User: The target is the toxin CcdB from Mesorhizobium: MARYDVFAGRVEGSYLLDVQSDLLDDFKTRVVIPLLPITMTPPPMRKLHPILEINGRKLIMATHLIATVPAKELGESRLNITRHHDDIVAALDMLFQGF
The starting design is an antibody Fv: VH: EVQLVESGGGLVKPGGSLKLSCTASGFTFSDYIMSWVRQTPEKRLEWVAFINQVGNVKYYPDTVKGRFTISRDNAENTLYLQMSSLKSEDTAIYYCARYDFEEGWYWGLGTTLTVSS VL: DIQMTQSPSSLSASLGGRVTITCKASQDIDDDVAWYQHKPGKGPRLLIHYASILQPGIPSRFSGSGSGRDYSFSISNLEPEDVATYYCLQYYDFQSFGAGTKLELK

This is the structural model for those sequences.
């Protein structure tokens, strides 16, 4: 289990993005952000809600819906999106420091 | 009910200054990114400023950068637009707008600025 | 700044007809285009985002398409309530509007 791992979401077609530091891998919880289908949202504020391409699908990172979940509820990692690091970090900076 | 009420518009000579206000009610003002948008007499819509929730990050298009300053007072639920070095091209109806992820932009009633000699 | 060139500036069409409005971006904007309806005395109403995604509650006679720099918005089976000014908006880098298209009925 690593930072930027992607897990199945609770809604079909959605996913959970793990944004927790690898230094905290032994914790029983993970900090996650939903990845939602574009059809489920109004127009995103692009810097806060980047659009990420994952396995040929475009998903919106719903950064304002950041949450902590029990690690055992995440299931198996589907893939890792470290290649999107810059977009993810910019969105987190926007969330915590402002637009 | 969500309300955004702009005020402070009027007639100003070129080169003058004016400060617009927007009073918010019906929601937790400090939770929202806010913006000013203007509609010109030709019916064009142009954003003119954005401000984050805390008020420490601001953005402007090149057409107003250096002349306009957005600010907010979260204790008073009020958004401001300080305008200086006004030009005739700044003549417009100015709207206060709230960004919401689930509903998009919610727009106020507007206040009219006329810049004329 | 990304410029959106919207055309035409005005349209006149008959009830039940079809109209098409276009926007051309000054660069590739990866489908980050929304279409808004604006009527006097009301705030703009979001119809479509991400070039083609219809908002909930918007009739299917509204549609959008395009890619890259070139985007289109269409209304079929025109109704009297469709009289409005329509705007494209890019949100790829900050935001900017097209100049608008005023739709009138004959």
């Amino acid at each position: 289990m690593a930072r930027y791992d992607v897990f199945a979401g609770r809604v079909e077609g959605s996913y959970l993005l793990d944004v927790q530091s690898d230094l905290l891998d032994d914790f029983k919880t993970r900090v996650v952000i939903p990845l939602l289908p574009i059809t489920m949202t109004p127009p995103p504020m692009r810097k806060l809600h980047p659009i990420l391409e994952i396995n040929g699908r475009k998903l919106i990172m719903a950064t304002h819906l950041i949450a902590t979940v029990p690690a055992k509820e995440l299931g198996e990692s589907r893939l890792n999106i470290t290649r999107h690091h810059d977009d993810i970090v910019a969105a987190l900076d926007m969330l915590f420091q402002g637009f | 009910e969500v309300q955004l009420v702009e005020s402070g518009g009027g007639l100003v000579k070129p080169g003058g200054s004016l400060k617009l206000s927007c009073t918010a009610s019906g929601f937790t003002f400090s939770d929202y990114i806010m913006s000013w948008v203007r509609q010109t007499p030709e019916k064009r819509l142009e954003w003119v400023a954005f401000i984050n929730q805390v008020g420490n990050v601001k953005y402007y298009p090149d057409t107003v950068k250096g002349r306009f300053t957005i600010s907010r007072d979260n204790a008073e639920n009020t958004l401001y637009l300080q305008m200086s070095s006004l030009k005739s091209e700044d003549t417009a109806i100015y709207y206060c707008a709230r960004y919401d992820f689930e509903e998009g932009w919610y727009w106020g009633l507007g206040t009219t600025l006329t810049v004329s000699s | 700044d990304i410029q959106m060139t919207q055309s035409p500036s005005s349209l006149s069409a008959s009830l039940g007809g079809r109209v098409t409005i276009t926007c051309k971006a000054s660069q590739d904007i990866d489908d980050d285009v929304a279409w808004y309806q604006h009527k006097p005395g009301k705030g703009p109403r979001l119809l479509i985002h991400y070039a083609s995604i219809l908002q909930p509650g918007i009739p299917s006679r509204f549609s959008g398409s395009g890619s890259g720099r070139d985007y289109s918005f269409s209304i079929s089976n025109l109704e009297p309530e469709d009289v409005a000014t329509y705007y494209c908006l890019q949100y790829y880098d900050f935001q900017s509007f097209g100049a608008g298209t005023k739709l009138e009925l004959k």
How does it sit?

Reply: All structures and changes in binding here are computed, not measured. Numbering runs sequentially along each chain, and residues marked neither heavy nor light are the target's.

The light chain covers Ile38, Pro43 and their neighbours, with light Asp30 and Asp32 forming salt bridges to Arg46. Heavy Phe101 lies against Thr41 and His64, while heavy Val57 and Tyr59 reach the target's tail at Gly98 and Phe99. This is the first template, the best design so far, against which a round is compared.

User: What do heavy Phe50Leu and Val57Met do?

Reply: Heavy Phe50 has no stable contact, and heavy Val57 touches Gly98. Predicted affinity is about unchanged, so the template stays. The leucine reaches Met45 and the methionine adds Met94 and Leu95, without evident benefit.

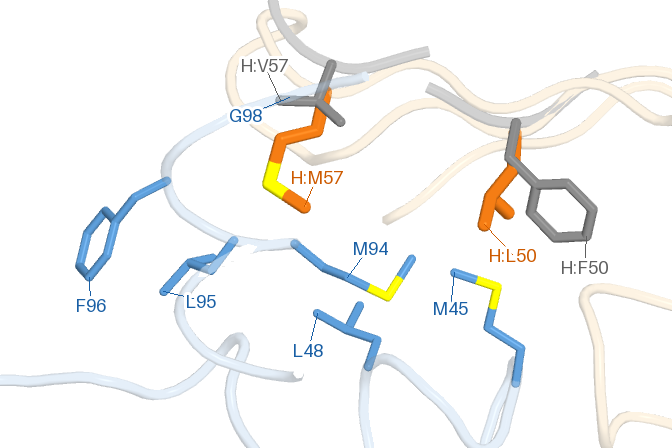
Heavy Val57Met and Phe50Leu near Met45, Met94 and Gly98, with old side chains gray, new ones orange and target residues blue. These views use one predicted model apiece and draw its polar contacts as dashes; the text counts only contacts that most of the models share.

User: And heavy Asn56Lys with light Tyr50Arg?

Reply: Heavy Asn56 grazes Gln97, and light Tyr50 rests on Ile38, Ile51 and Lys58. The variant is predicted to bind more weakly. Its placement is uncertain, but arginine may be a poor match for two isoleucines and a positive lysine.

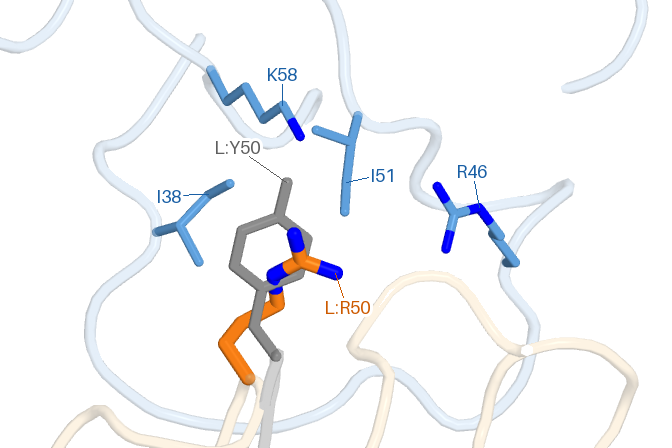
Light Tyr50Arg with Ile38, Ile51 and Lys58.

User: What about heavy Tyr99Phe with light Asp30Leu and Tyr92Phe?

Reply: Heavy Tyr99 brushes Pro43, Pro44 and His49; light Asp30 pairs with Arg46, which light Tyr92 skims. Predicted affinity decreases. No reliable structure emerges, though removing a charge and two hydroxyls could cost polar interactions.

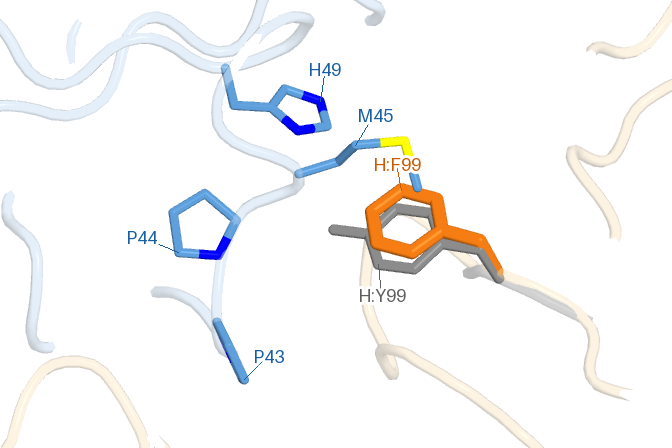
Heavy Tyr99Phe beside Pro43, Pro44 and His49, overlaid on the template's pose.

User: How do heavy Phe50Ile, Asn52His and Tyr99Leu fare?

Reply: Of these, only heavy Tyr99 meets the target, and lightly. The combination scores below the template. The model cannot place it with confidence, leaving the cause open.

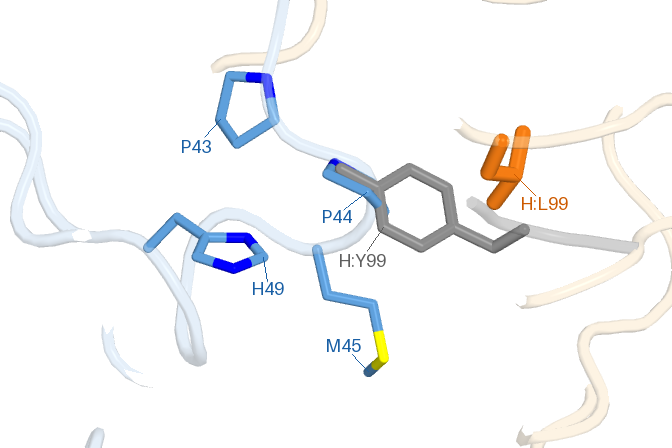
Heavy Tyr99Leu with Pro43, Pro44 and His49.

User: Suppose we take heavy Asn52Val and Phe101Leu with light Gln95Leu?

Reply: Heavy Phe101 contacts Thr41, His49, Ile60, Ala62 and His64; the other two lack steady partners. Predicted affinity increases, and this becomes the template. Heavy Leu101 keeps Thr41 and His64, and its backbone hydrogen-bonds to Thr41. Light Leu95 meets Met45, heavy Val52 grazes Leu95, and heavy Tyr59 bonds to the Met94 backbone. Better hydrophobic fit is plausible, though the three effects cannot be separated.

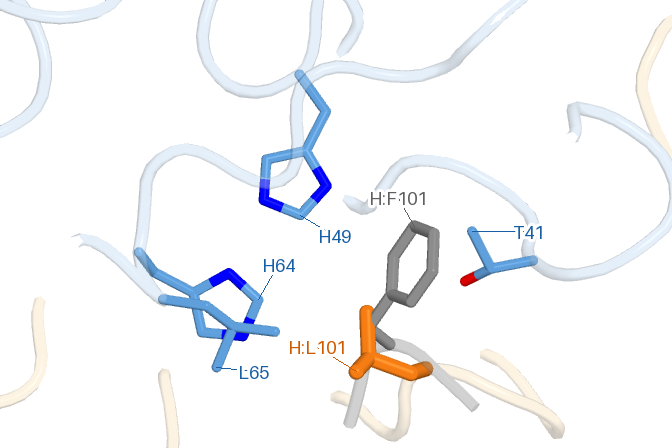
Heavy Phe101Leu near Thr41, His64 and Leu65, with the old binder overlaid on the new pose.

User: What happens with heavy Tyr59Glu and light Phe94Ile?

Reply: Heavy Tyr59 lies along Met94, Gly98 and Phe99, and light Phe94 now touches Met45. The pair is expected to hurt. The glutamate contacts only Met45 and the isoleucine loses its hold, so the tail probably misses the ring and its hydrogen bond.

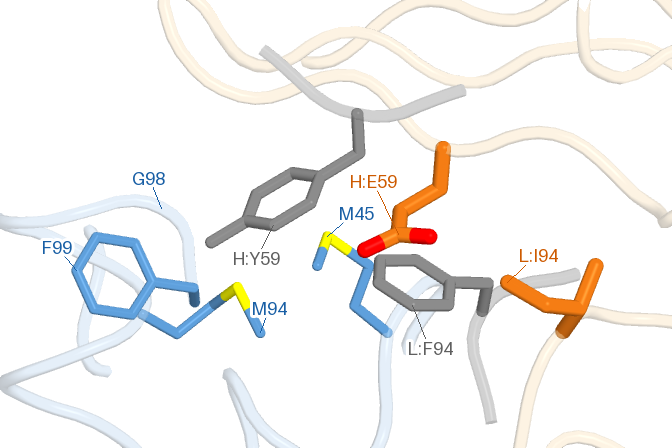
Heavy Tyr59Glu and light Phe94Ile among Met45, Met94, Gly98 and Phe99.

User: And light Asp32Ser with Phe94Leu?

Reply: Light Asp32 forms a salt bridge with Arg46, while light Phe94 sits on Met45. This design is predicted to bind much more tightly and takes over as template. The serine hydrogen-bonds to Arg46, the leucine keeps Met45, and light Asp30 and Tyr92 now press against Arg46. Smaller side chains may let the arginine settle in, with light Asp30 still supplying the opposite charge.

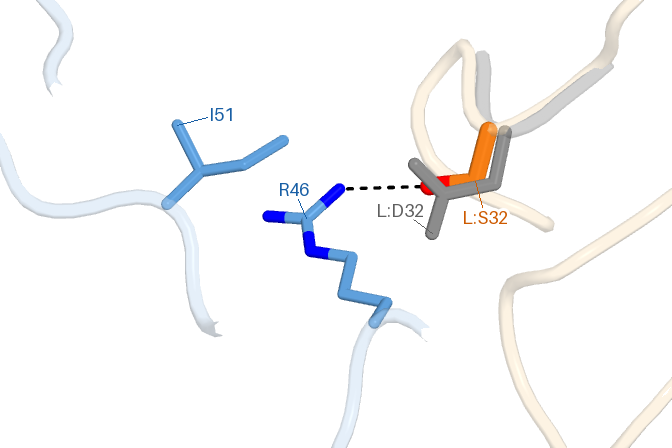
Light Asp32Ser with Arg46 and Ile51.

User: What of heavy Val57Thr and Trp105Tyr?

Reply: Heavy Val57 touches Phe96 and Gly98, and heavy Trp105 covers Pro44. Predicted affinity is lower. The threonine gains hydrogen bonds to the Met94 and Leu95 backbone, but the tyrosine hardly reaches Pro44, and heavy Leu101 stops packing against Thr41. Lost packing may outweigh the new bonds.

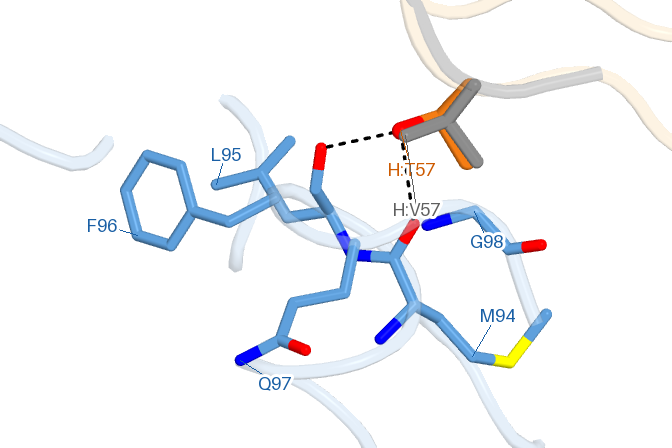
Heavy Val57Thr beside the stretch from Met94 to Gly98.

User: How about heavy Phe50Thr with light Tyr50Met?

Reply: Heavy Phe50 now contacts Met45 and Leu48, and light Tyr50 spans Ile38, Ile51 and Lys58. Together they are expected to hurt. The threonine loses Leu48, the methionine loses Lys58, and heavy Trp47 and light Leu94 leave Met45. Both rings probably supply useful nonpolar surface.

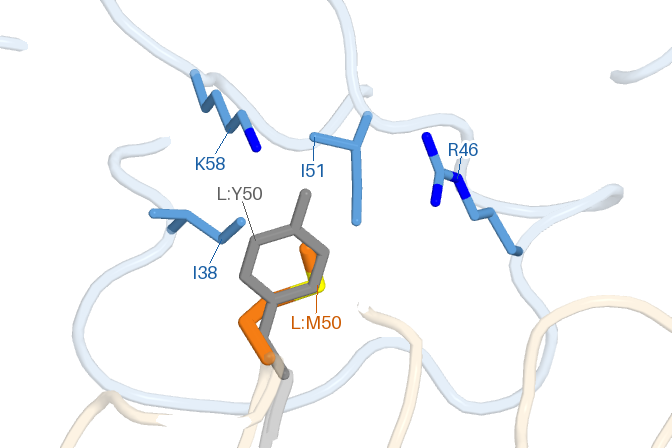
Light Tyr50Met with Ile38, Ile51 and Lys58.

User: What do light Ile53Val, Asp93Tyr and Leu94Ile change?

Reply: Light Ile53 touches Ile38 and Thr39, light Asp93 pairs with Lys47, and light Leu94 meets Met45. Predicted affinity decreases sharply. The valine loses Ile38, the salt bridge disappears, and the isoleucine only skims Met45. Isoleucine has now fitted poorly there twice, perhaps because it branches close to the backbone.

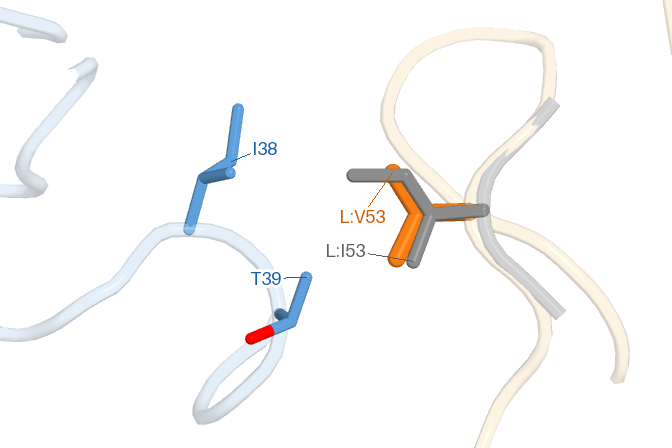
Light Ile53Val with Ile38 and Thr39.

User: And heavy Tyr99Asn with Glu102Gln?

Reply: Heavy Tyr99 now lies against Pro42, Pro43, Pro44 and His64, bonding to the Pro42 backbone; heavy Glu102 grazes Met40 and Pro42. The variant is predicted to bind far more weakly. The asparagine holds nothing, the glutamine only brushes Pro42, and the binder shifts. Aromatic rings pack well against prolines, making the tyrosine the likelier loss.

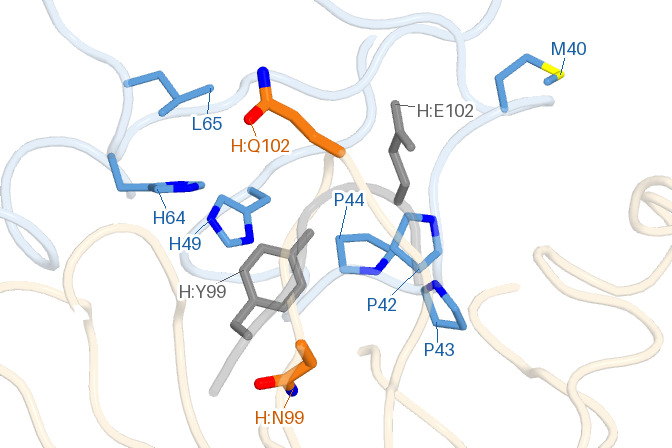
Heavy Tyr99Asn and Glu102Gln near Pro42, Pro43, Pro44 and His64.

User: What about heavy Asn56Ile and Tyr59Met with light Asp30Tyr?

Reply: Heavy Asn56 and Tyr59 bond to the backbone of Phe96 and Met94 respectively, and light Asp30 grips Arg46. The set scores below the template. Both bonds to the tail vanish, and light Tyr30 keeps only a backbone bond to Arg46. Any of these polar losses could be responsible.

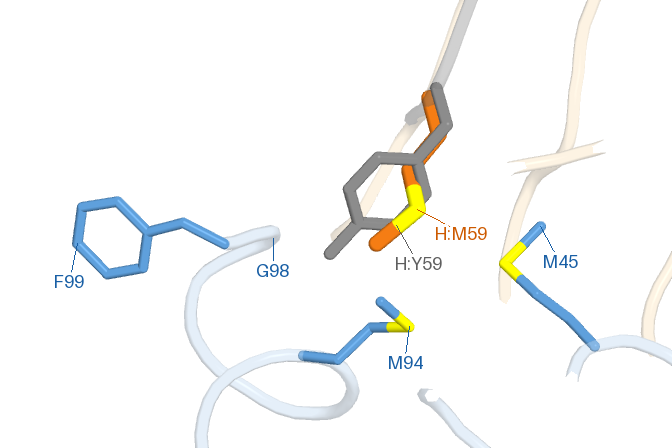
Heavy Tyr59Met with Met45, Met94, Gly98 and Phe99.

User: How do heavy Gln53Asn and Val57Ala fare?

Reply: Heavy Gln53 touches His64 and bonds to its backbone; heavy Val57 rests on Phe96 and Gly98. Predicted affinity is higher, giving a new template. The asparagine preserves both His64 interactions. The alanine makes little contact, but heavy Asn56 and Tyr59 gain bonds to the backbone of Leu95 and Phe99 respectively. Trimming the loop's side chains may let the tail approach.

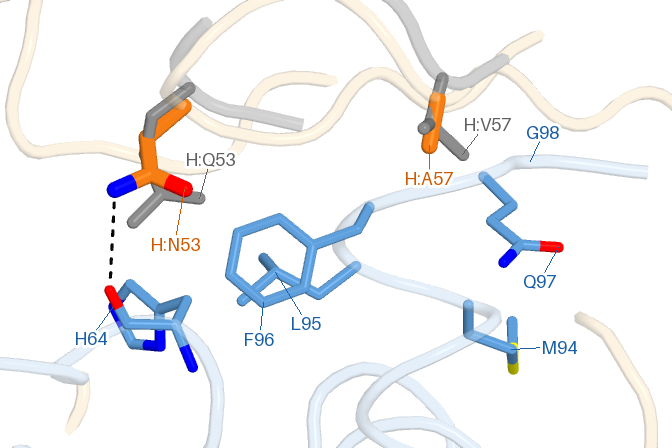
Heavy Val57Ala and Gln53Asn with His64, Leu95, Phe96 and Gly98.

User: And heavy Leu101Asn with light Tyr91Leu?

Reply: Heavy Leu101 nestles against Leu36, Thr41 and Leu65; light Tyr91 touches Pro43 and shares a backbone bond with Arg46. Predicted affinity decreases. Light Leu91 keeps both and adds Met45, but light Asp30 and Tyr92 pack less against Arg46. The asparagine only skims its site, probably too polar for the flanking leucines.

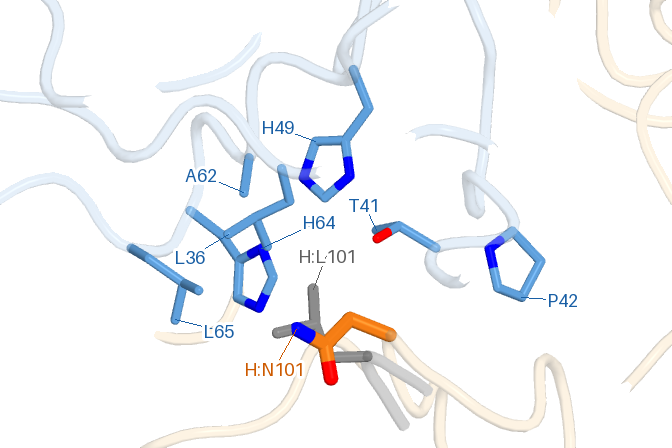
Heavy Leu101Asn among Leu36, Thr41 and Leu65.

User: What do heavy Ile33Tyr and Ala57Arg do?

Reply: Heavy Ile33 touches His64, and heavy Ala57 brushes the tail. Predicted affinity stays level, and the template stands. The tyrosine hydrogen-bonds to His49 and the His64 backbone, and the arginine to the Asp93 and Met94 backbone. However, heavy Asn53 loses His64 and heavy Asn56 its bond to Leu95, so gains and losses may cancel.

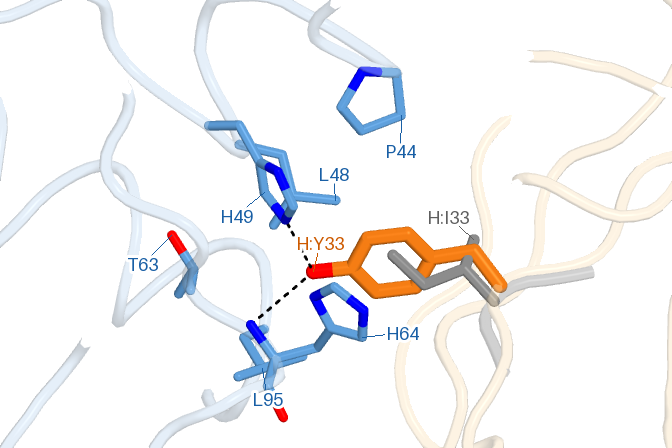
Heavy Ile33Tyr with Pro44, His49 and His64.

User: Which design comes out best?

Reply: The one carrying heavy Asn52Val, Gln53Asn, Val57Ala and Phe101Leu with light Asp32Ser, Phe94Leu and Gln95Leu. It is predicted to bind much more tightly than the start, with a confidently modelled interface.

Its sequence is: VH: EVQLVESGGGLVKPGGSLKLSCTASGFTFSDYIMSWVRQTPEKRLEWVAFIVNVGNAKYYPDTVKGRFTISRDNAENTLYLQMSSLKSEDTAIYYCARYDLEEGWYWGLGTTLTVSS VL: DIQMTQSPSSLSASLGGRVTITCKASQDIDDSVAWYQHKPGKGPRLLIHYASILQPGIPSRFSGSGSGRDYSFSISNLEPEDVATYYCLQYYDLLSFGAGTKLELK

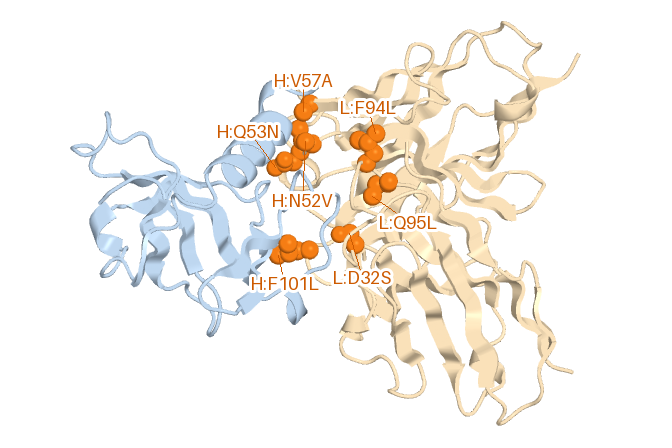
The final complex, target pale blue and binder pale orange, with substituted side chains as orange spheres.

User: So what does this target want from a binder?

Reply: Substitutions came in groups, so individual preferences are inferences. The predictions favor enclosing the loop from Pro42 to Lys47: aromatic heavy Tyr99 and Trp105 on the prolines, heavy Phe50 and light Leu94 and Leu95 around Met45, light Asp30 and a small light Ser32 at Arg46, and acidic light Asp93 at Lys47.

Nearby, they favor hydrophobic heavy Leu101 between Leu36 and Leu65, and light Tyr50 and Ile53 over Ile38. The tail's backbone suits hydrogen bonds from heavy Asn56 and Tyr59, while heavy position 57 tolerates varied side chains and can be small.

They argue against replacing heavy Tyr99, heavy Tyr59 or light Tyr50, removing the charges at light 30 and 93, putting isoleucine at light 94 or a polar residue at heavy 101, and adding bulk that merely displaces existing bonds.